Reshaping a minibinder for an SprT-like protein

A methionine, its greasy side chain set in a surface rich in glutamates and aspartates, marks this site on the SprT-like domain-containing protein from Candidatus Acetothermia bacterium. A 67-residue minibinder meets the site mainly through its first two helices.

Target sequence: MPHRRKRLRWIKIGLARYELRWTIEGLRDGEEDGLFDPVGGTIKLHPELRDQPAEAFYVLVHELLHALIYTYGPRMSEAREEDLVTRWAMPLAEALVESGLVNLKEIKL

Starting binder: DPTENLSPLERFFLADTERSDANGRTRRAARFYRTLRRFQERKGNPEMVDYLSRQIERLEREIEAAQ

Computed backbone of the complex, before any changes:
């Protein structure tokens, strides 16, 4: 039997599947740690976060919230969306980790 | 102890950010210290806010000096 869990490869939100990619492609150099790209069908994480599981998980939650707003709305300005997502990302990540639903030591991103 | 009131996620997050700081990833460390500070401000943890502010100010000076 295989002993290892496969790395998360894609995430389904609504009817769409978004590939999870560790890449700098499309990230603003030196300024962005993740990106939700609905046209390309990807959620990107900066490769340097591979050794930073709490930061990586926070960034993933941040981008997933963008994906939820894109899929279910409401429509809003980029500035308002970023403010809302930034407010929610850490509390949501905390809720998942503190409940034991996510174990940062075992997470395979 | 400023870390006394951090959640488990926040403790790991701080450890990640401090590792980036120690490894010379100055801009990344500053961004994540600011992220954590925003949440500590909202939940009312002034000792951690003060610690994070000192780190941010130090890193911002390093960034300016390198330009």
């Amino acid at each position: 039997m295989p002993h290892r869990r496969k790395r998360l490869r894609w995430i389904k939100i609504g009817l769409a599947r978004y590939e999870l990619r560790w890449t700098i492609e499309g990230l603003r150099d030196g300024e962005e740690d993740g990106l939700f790209d609905p046209v390309g069908g990807t959620i990107k994480l900066h490769p340097e976060l591979r050794d930073q599981p709490a930061e990586a998980f926070y960034v993933l939650v941040h981008e997933l919230l963008h994906a939820l707003i894109y899929t279910y709305g409401p429509r809003m300005s980029e500035a308002r969306e970023e403010d809302l997502v930034t407010r929610w990302a850490m509390p949501l990540a905390e809720a998942l980790v503190e409940s034991g639903l996510v174990n940062l030591k075992e997470i395979k991103l | 102890d400023p870390t006394e009131n951090l959640s488990p996620l926040e403790r790991f997050f701080l450890a990640d950010t401090e590792r980036s700081d120690a490894n010379g990833r100055t801009r990344r460390a500053a961004r994540f210290y600011r992220t954590l500070r925003r949440f500590q401000e909202r939940k009312g943890n002034p000792e951690m806010v003060d610690y994070l502010s000192r780190q941010i100010e130090r890193l911002e000076r390093e960034i300016e000096a390198a330009q």

All structures and binding effects here are model predictions, so experiments might show something different.

At the start, the binder's first helix lays Leu9 and Phe13 against target Met90 and its neighbors, while binder Asp16 hydrogen-bonds to the target backbone. From the second helix, binder Arg28 and Arg31 reach acidic target side chains. Each mutant is made from the running best, initially the starting binder, and compared with it.

Mutant 1. Between the running best and the R28K mutant, neither is predicted to be the better binder. Binder Arg28 forms salt bridges with target Asp33 and Glu48, whereas lysine makes only a hydrogen bond to the Glu48 backbone. Arginine's broad guanidinium group is well suited to spanning two carboxylates, but that arrangement appears dispensable here. Arg28 stays.

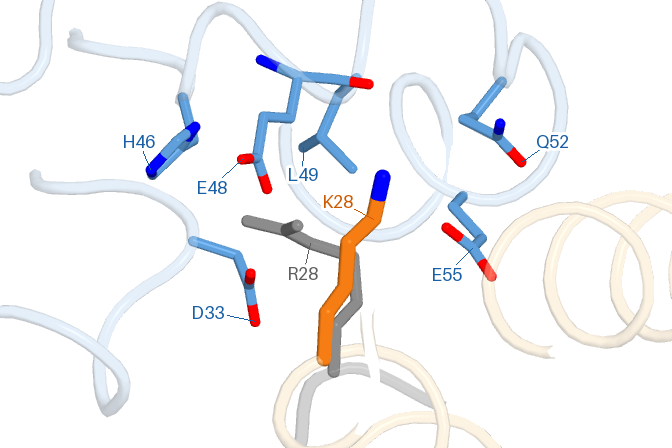
R28K near target Asp33 and Glu48, with the old side chain in gray, the new one in orange and target residues in blue. The close-ups each come from a single predicted structure, whose polar contacts are dashed; only those that persist from model to model count as bonds in the text.

Mutant 2. Under D16V, the predicted affinity moves downward. Binder Asp16 rests against target Gln52 and Glu55 and hydrogen-bonds to the backbone of Ala54 and Glu55. With valine, the binder cannot be placed reliably on the target. A branched, nonpolar side chain probably suits this polar spot poorly, and the substitution is dropped.

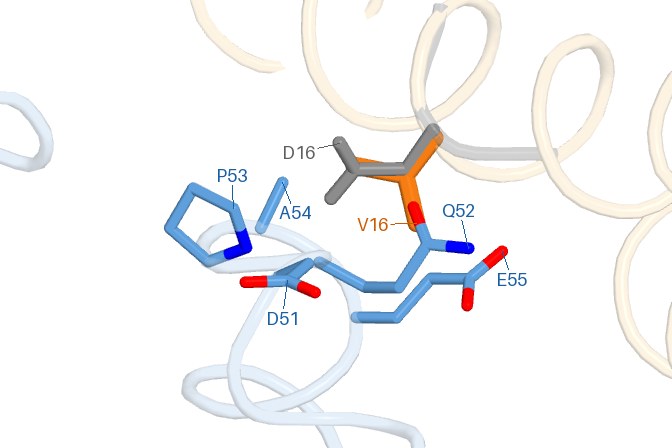
D16V, laid onto the earlier design's pose, beside target Gln52, Ala54 and Glu55.

Mutant 3. Modeling suggests that, upon D16M, the binder loses affinity. Again, no dependable bound arrangement emerges. Methionine is more flexible than valine and more comfortable in a helix, so the shared problem is likely the loss of a compact polar group next to the target backbone. Binder Asp16 remains.

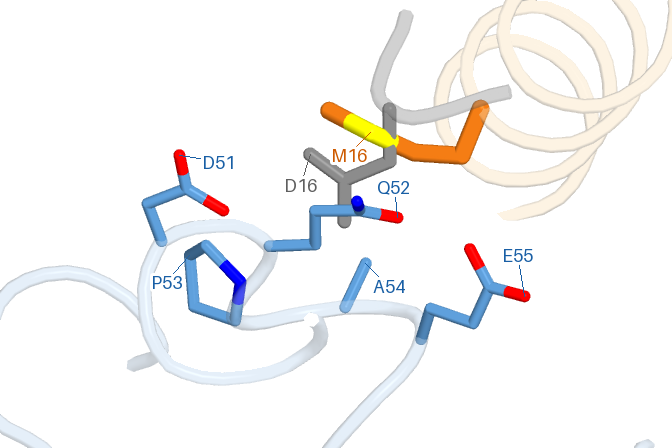
D16M beside the target stretch from Asp51 to Glu55.

Mutant 4. Of the running best and the L9R mutant, the running best is expected to bind better. Binder Leu9, early in the first helix, nestles among target Met90, Ala93, Glu94 and Val97. Arginine could in principle pair with a nearby glutamate, but the mutant's placement is uncertain, suggesting that this largely nonpolar patch disfavors a charge. Leucine is kept.

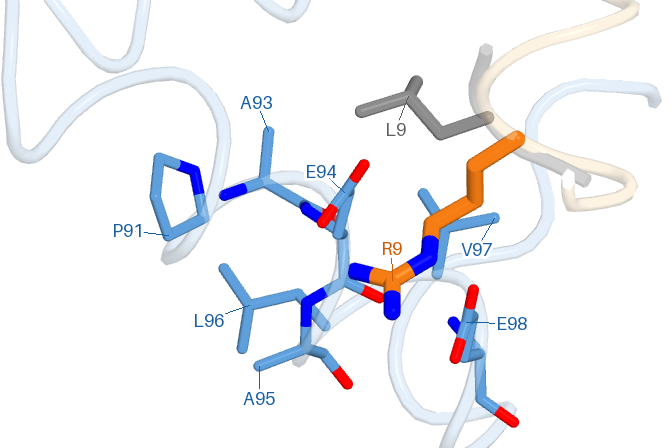
L9R, superimposed on the earlier design's pose, near target Ala93, Glu94, Val97 and Glu98.

Mutant 5. With F13A, the computed affinity falls. The ring of binder Phe13 lies against target Ala54, Glu55, Tyr58 and Met90, and the alanine mutant has no trustworthy docked position. A methyl group presumably cannot fill the space between the target's tyrosine and methionine, so phenylalanine stays.

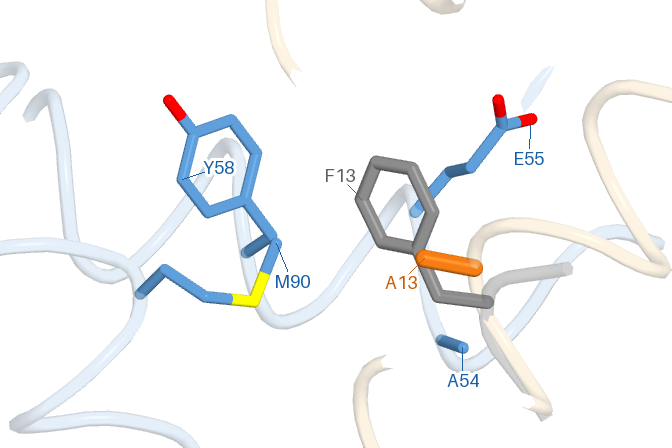
F13A among target Ala54, Glu55, Tyr58 and Met90.

Mutant 6. Modeling indicates that L9K costs the binder affinity. As with arginine, leucine's fit against target Met90, Ala93 and Val97 gives way to an uncertain complex. Both results point to a preference for a hydrophobic side chain here, and the starting binder is still the running best.

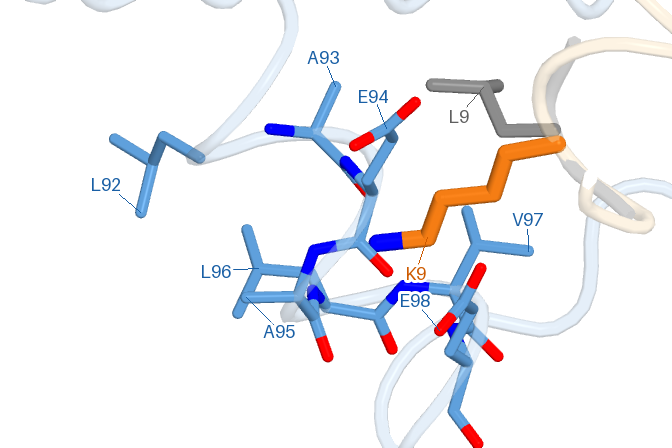
L9K, overlaid on the earlier design's pose, near target Ala93, Glu94 and Val97.

Mutant 7. Of the running best and the L9F mutant, the better predicted binder is the mutant, by a wide margin. Binder Phe9 keeps all of leucine's partners, also reaches target Ala54, Glu98 and Leu104, and hydrogen-bonds to Glu98 through its own backbone. Elsewhere, binder Ser7 gains a hydrogen bond to target Glu98, and the binder's Asp16 backbone gains one to target Gln52. The larger ring seems to fill a hollow that leucine only partly occupies. L9F is carried forward.

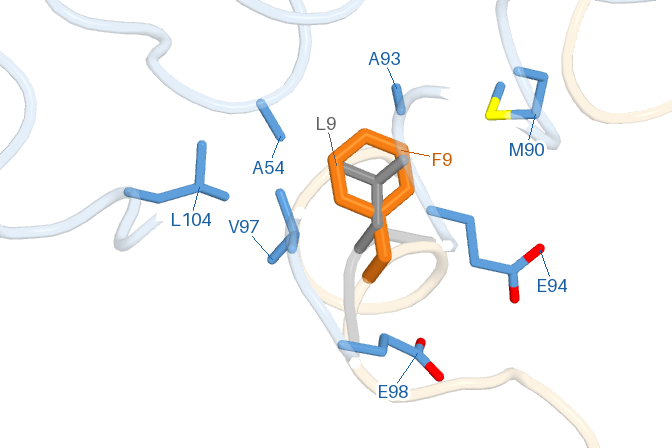
L9F among target Ala54, Met90, Val97, Glu98 and Leu104.

Mutant 8. Under D16N/T35G, the predicted affinity hardly moves. Binder Asn16 stays against target Gln52 and Glu55, exchanging aspartate's bonds to the Ala54 and Glu55 backbone for one to the Glu55 side chain. In the binder's second helix, Gly35 only grazes target Tyr58, where threonine rested. Position 16 apparently can do without a charge, although the two substitutions could offset each other. Neither is kept.

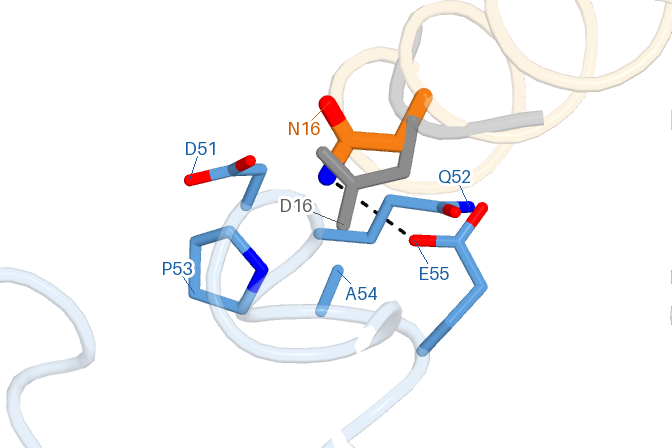
D16N next to target Gln52, Ala54 and Glu55.

Mutant 9. Modeling suggests that, upon E10D, the binder gains affinity. Both acids at this first-helix position sit near the like charge of target Glu94. With the shorter aspartate, binder Lys43 forms a salt bridge to Glu94, while binder Arg42 loses its packing against target Arg87. Shortening the side chain may ease repulsion or make room for the lysine. E10D joins the running best.

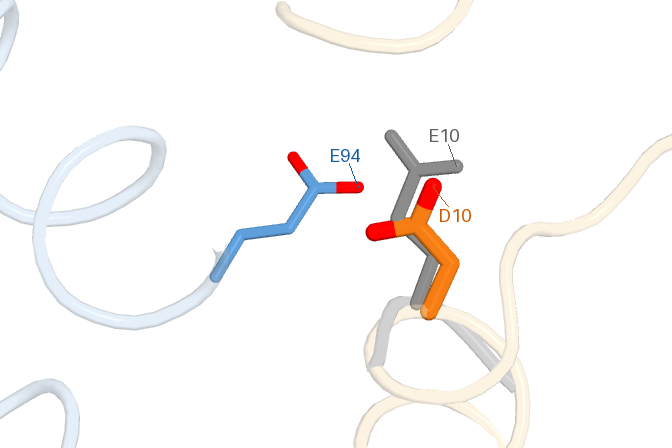
E10D beside target Glu94.

Mutant 10. Between the running best and the N23R/F39N mutant, the prediction favors the mutant. In the first helix, binder Asn23 has no lasting target contact, but arginine reaches target Asp51 to form a salt bridge. In the second, binder Phe39 lies against target Arg87, Met90 and Pro91, and asparagine retains only Met90. Binder Arg25 also gains a hydrogen bond to the target's Glu48 backbone. The new charge pair is a plausible cause, but neither substitution is tested alone. Both are carried forward.

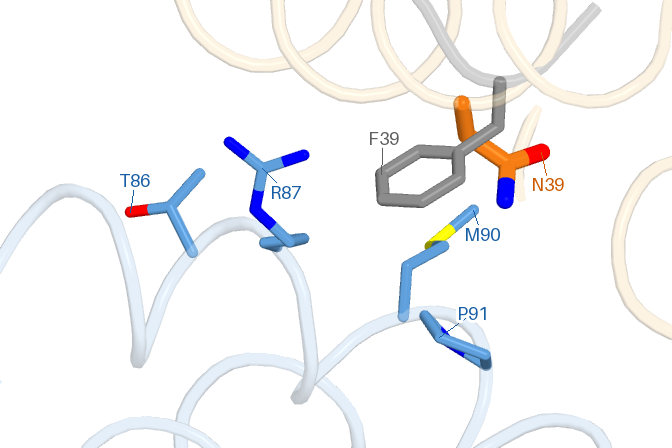
F39N near target Arg87, Met90 and Pro91.

Mutant 11. Under S7L/D16S, the modeled affinity declines. Ser7, in the binder's opening loop, hydrogen-bonds to target Glu94 and Glu98, which leucine merely brushes. Binder Ser16 bonds to target Glu55 but lacks aspartate's packing and backbone bonds, and binder Arg19 loses its hydrogen bonds to target Asp51 and Gln52. Either substitution could be responsible, and both are discarded.

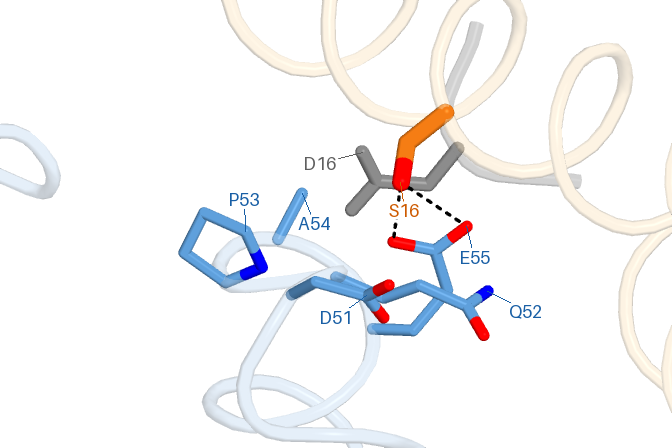
D16S alongside target Asp51, Gln52 and Glu55.

Mutant 12. In the model, K43G weakens binding. Glycine removes the salt bridge from the binder's second helix to target Glu94, and binder Ser7 loses its bond to target Glu98. This supports a useful role for the bridge that appears with E10D, though glycine may also loosen the helix. Binder Lys43 stays.

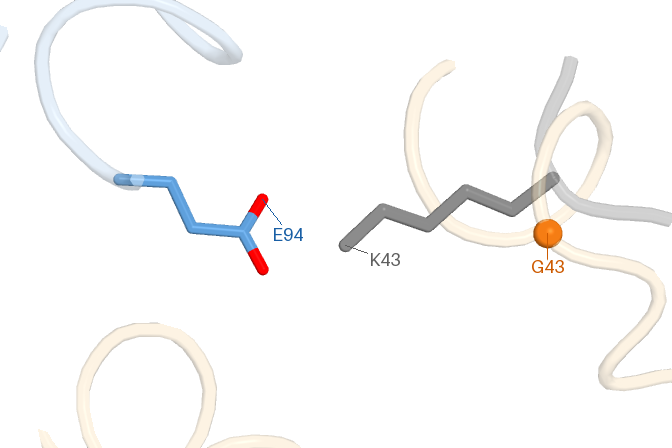
K43G near target Glu94.

Mutant 13. Of the running best and the F9V/R42E mutant, the running best is predicted to bind far better. Binder Val9 still touches target Glu94, Val97 and Glu98, but no longer Ala54, Met90, Ala93 or Leu104. In the second helix, binder Arg42 only skims target Arg87, and glutamate finds no stable partner despite its opposite charge. Given the L9F result, losing the ring is the likelier cause, although R42E may contribute. Neither is kept.

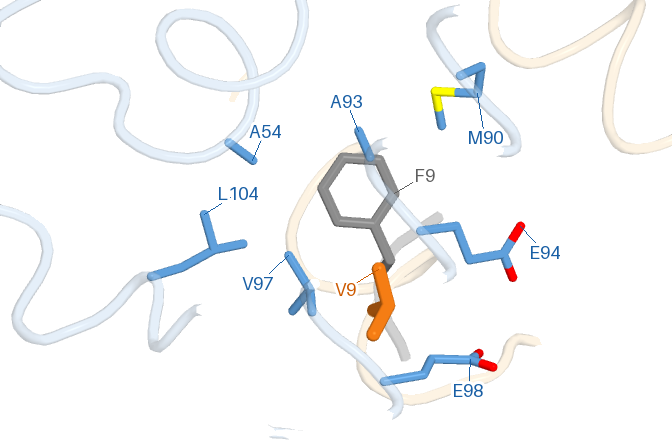
F9V among target Ala54, Met90, Ala93, Val97 and Leu104.

Mutant 14. With S20N/F32H, the computed affinity stays about level. In the first helix, binder Asn20 keeps serine's hydrogen bond to target Gln52 and adds one to Glu55. In the second, binder Phe32 covers target Asp33, Leu49, Glu55, Tyr58 and Val59, while histidine packs only against Glu55 and hydrogen-bonds to it and Asp33. Polar gains may balance the lost packing, and the running best is unchanged.

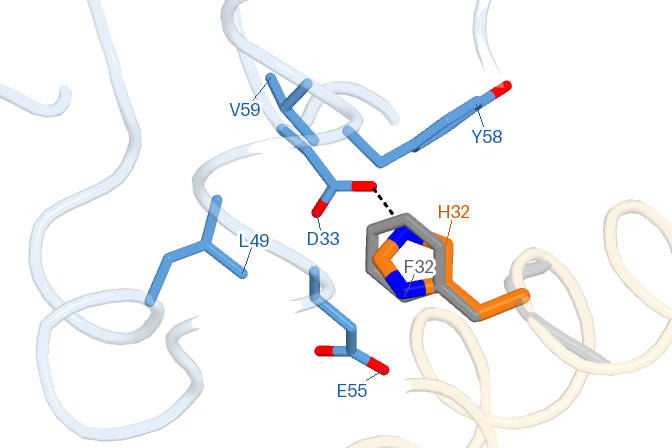
F32H among target Asp33, Leu49, Glu55, Tyr58 and Val59.

Mutant 15. Modeling suggests that, upon D10E/D16N, the binder loses affinity. Binder Asn16 reproduces aspartate's contacts this time, while binder Glu10 presses against the like-charged target Glu94. The salt bridge from binder Lys43 to that glutamate disappears, as do hydrogen bonds from binder Ser7 and Arg19. Since D10E reverses an earlier isolated gain, it is the more probable cause. Both aspartates remain.

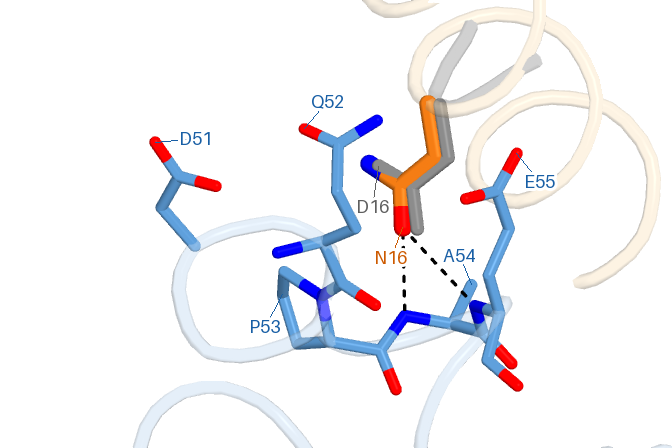
D16N beside target residues Asp51 through Glu55.

Mutant 16. Of the running best and the F12Y/R31K mutant, neither has a predicted edge. In the first helix, binder Tyr12 leans on target Leu104 just as phenylalanine does. Binder Lys31 preserves arginine's salt bridge to target Asp33, while its hydrogen bond shifts from the backbone of target Gly30 to that of Glu31. These conservative substitutions seem to do the same jobs as the originals and are not adopted.

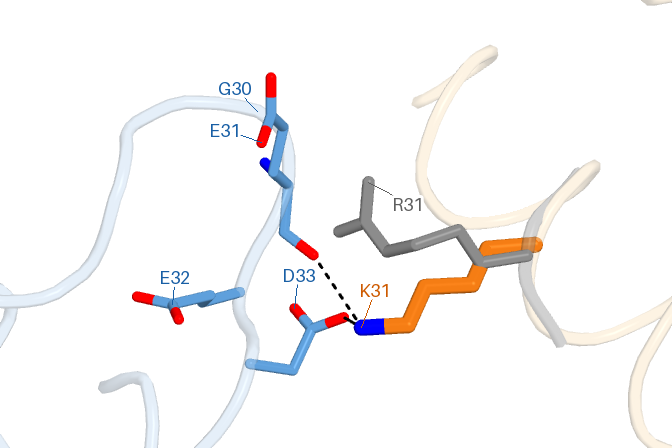
R31K beside the target loop from Gly30 to Asp33.

Mutant 17. Under N5G/S20L, the predicted affinity moves upward. Position 5, in the binder's opening loop, makes no persistent target contact as either residue. Binder Leu20 replaces serine's hydrogen bond to target Gln52 with packing against it. Meanwhile, binder Asp16 comes near the like charge of target Glu55, and binder Arg25 loses its bond to the target's Glu48 backbone. These contacts do not clearly explain the gain or show which substitution supplies it. Both are kept.

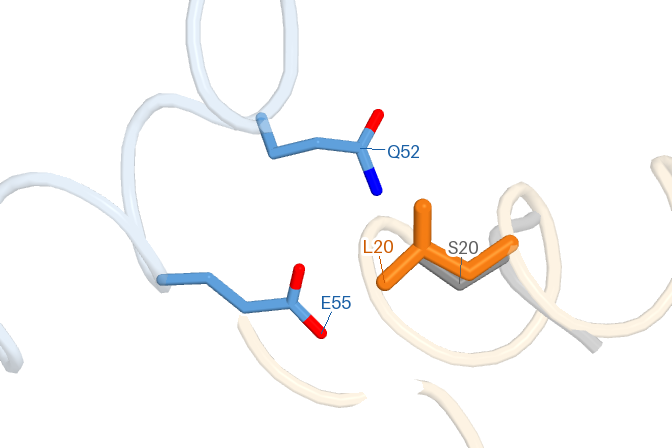
S20L near target Gln52 and Glu55.

The best design overall carries N5G/L9F/E10D/S20L/N23R/F39N. Its interface is modeled with confidence, and it is predicted to bind far better than the starting binder.

Final sequence: DPTEGLSPFDRFFLADTERLDARGRTRRAARFYRTLRRNQERKGNPEMVDYLSRQIERLEREIEAAQ

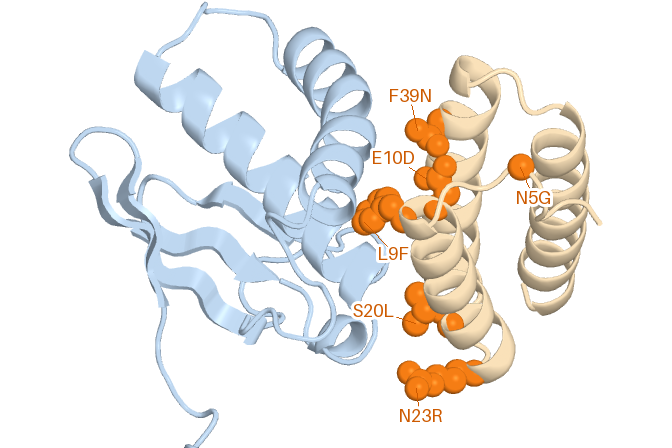
The whole final complex, with the target in pale blue, the binder in pale orange and side chains that differ from the start as orange spheres.

Against this target, the predictions favor large hydrophobic side chains around target Met90. Binder Phe9 gives the clearest gain by reaching from there to target Val97 and Leu104, and binder Phe13 extends the packing to target Tyr58. Binder position 16 favors a compact polar group beside the target's Ala54 and Glu55 backbone, with aspartate retained and asparagine apparently tolerated.

Around that core, the predictions favor partners for the target's acids. Binder Lys43 pairs with target Glu94 when binder position 10 is the short aspartate. Binder Ser7 bonds to target Glu94 and Glu98, and binder Arg23 pairs with target Asp51, though neither contribution is isolated. Binder positions 28 and 31 appear to accept either arginine or lysine. The choices to avoid, by these predictions, are a positive charge or probably a small side chain at position 9, the longer glutamate at 10, alanine at 13, a nonpolar residue at 16 and glycine at 43.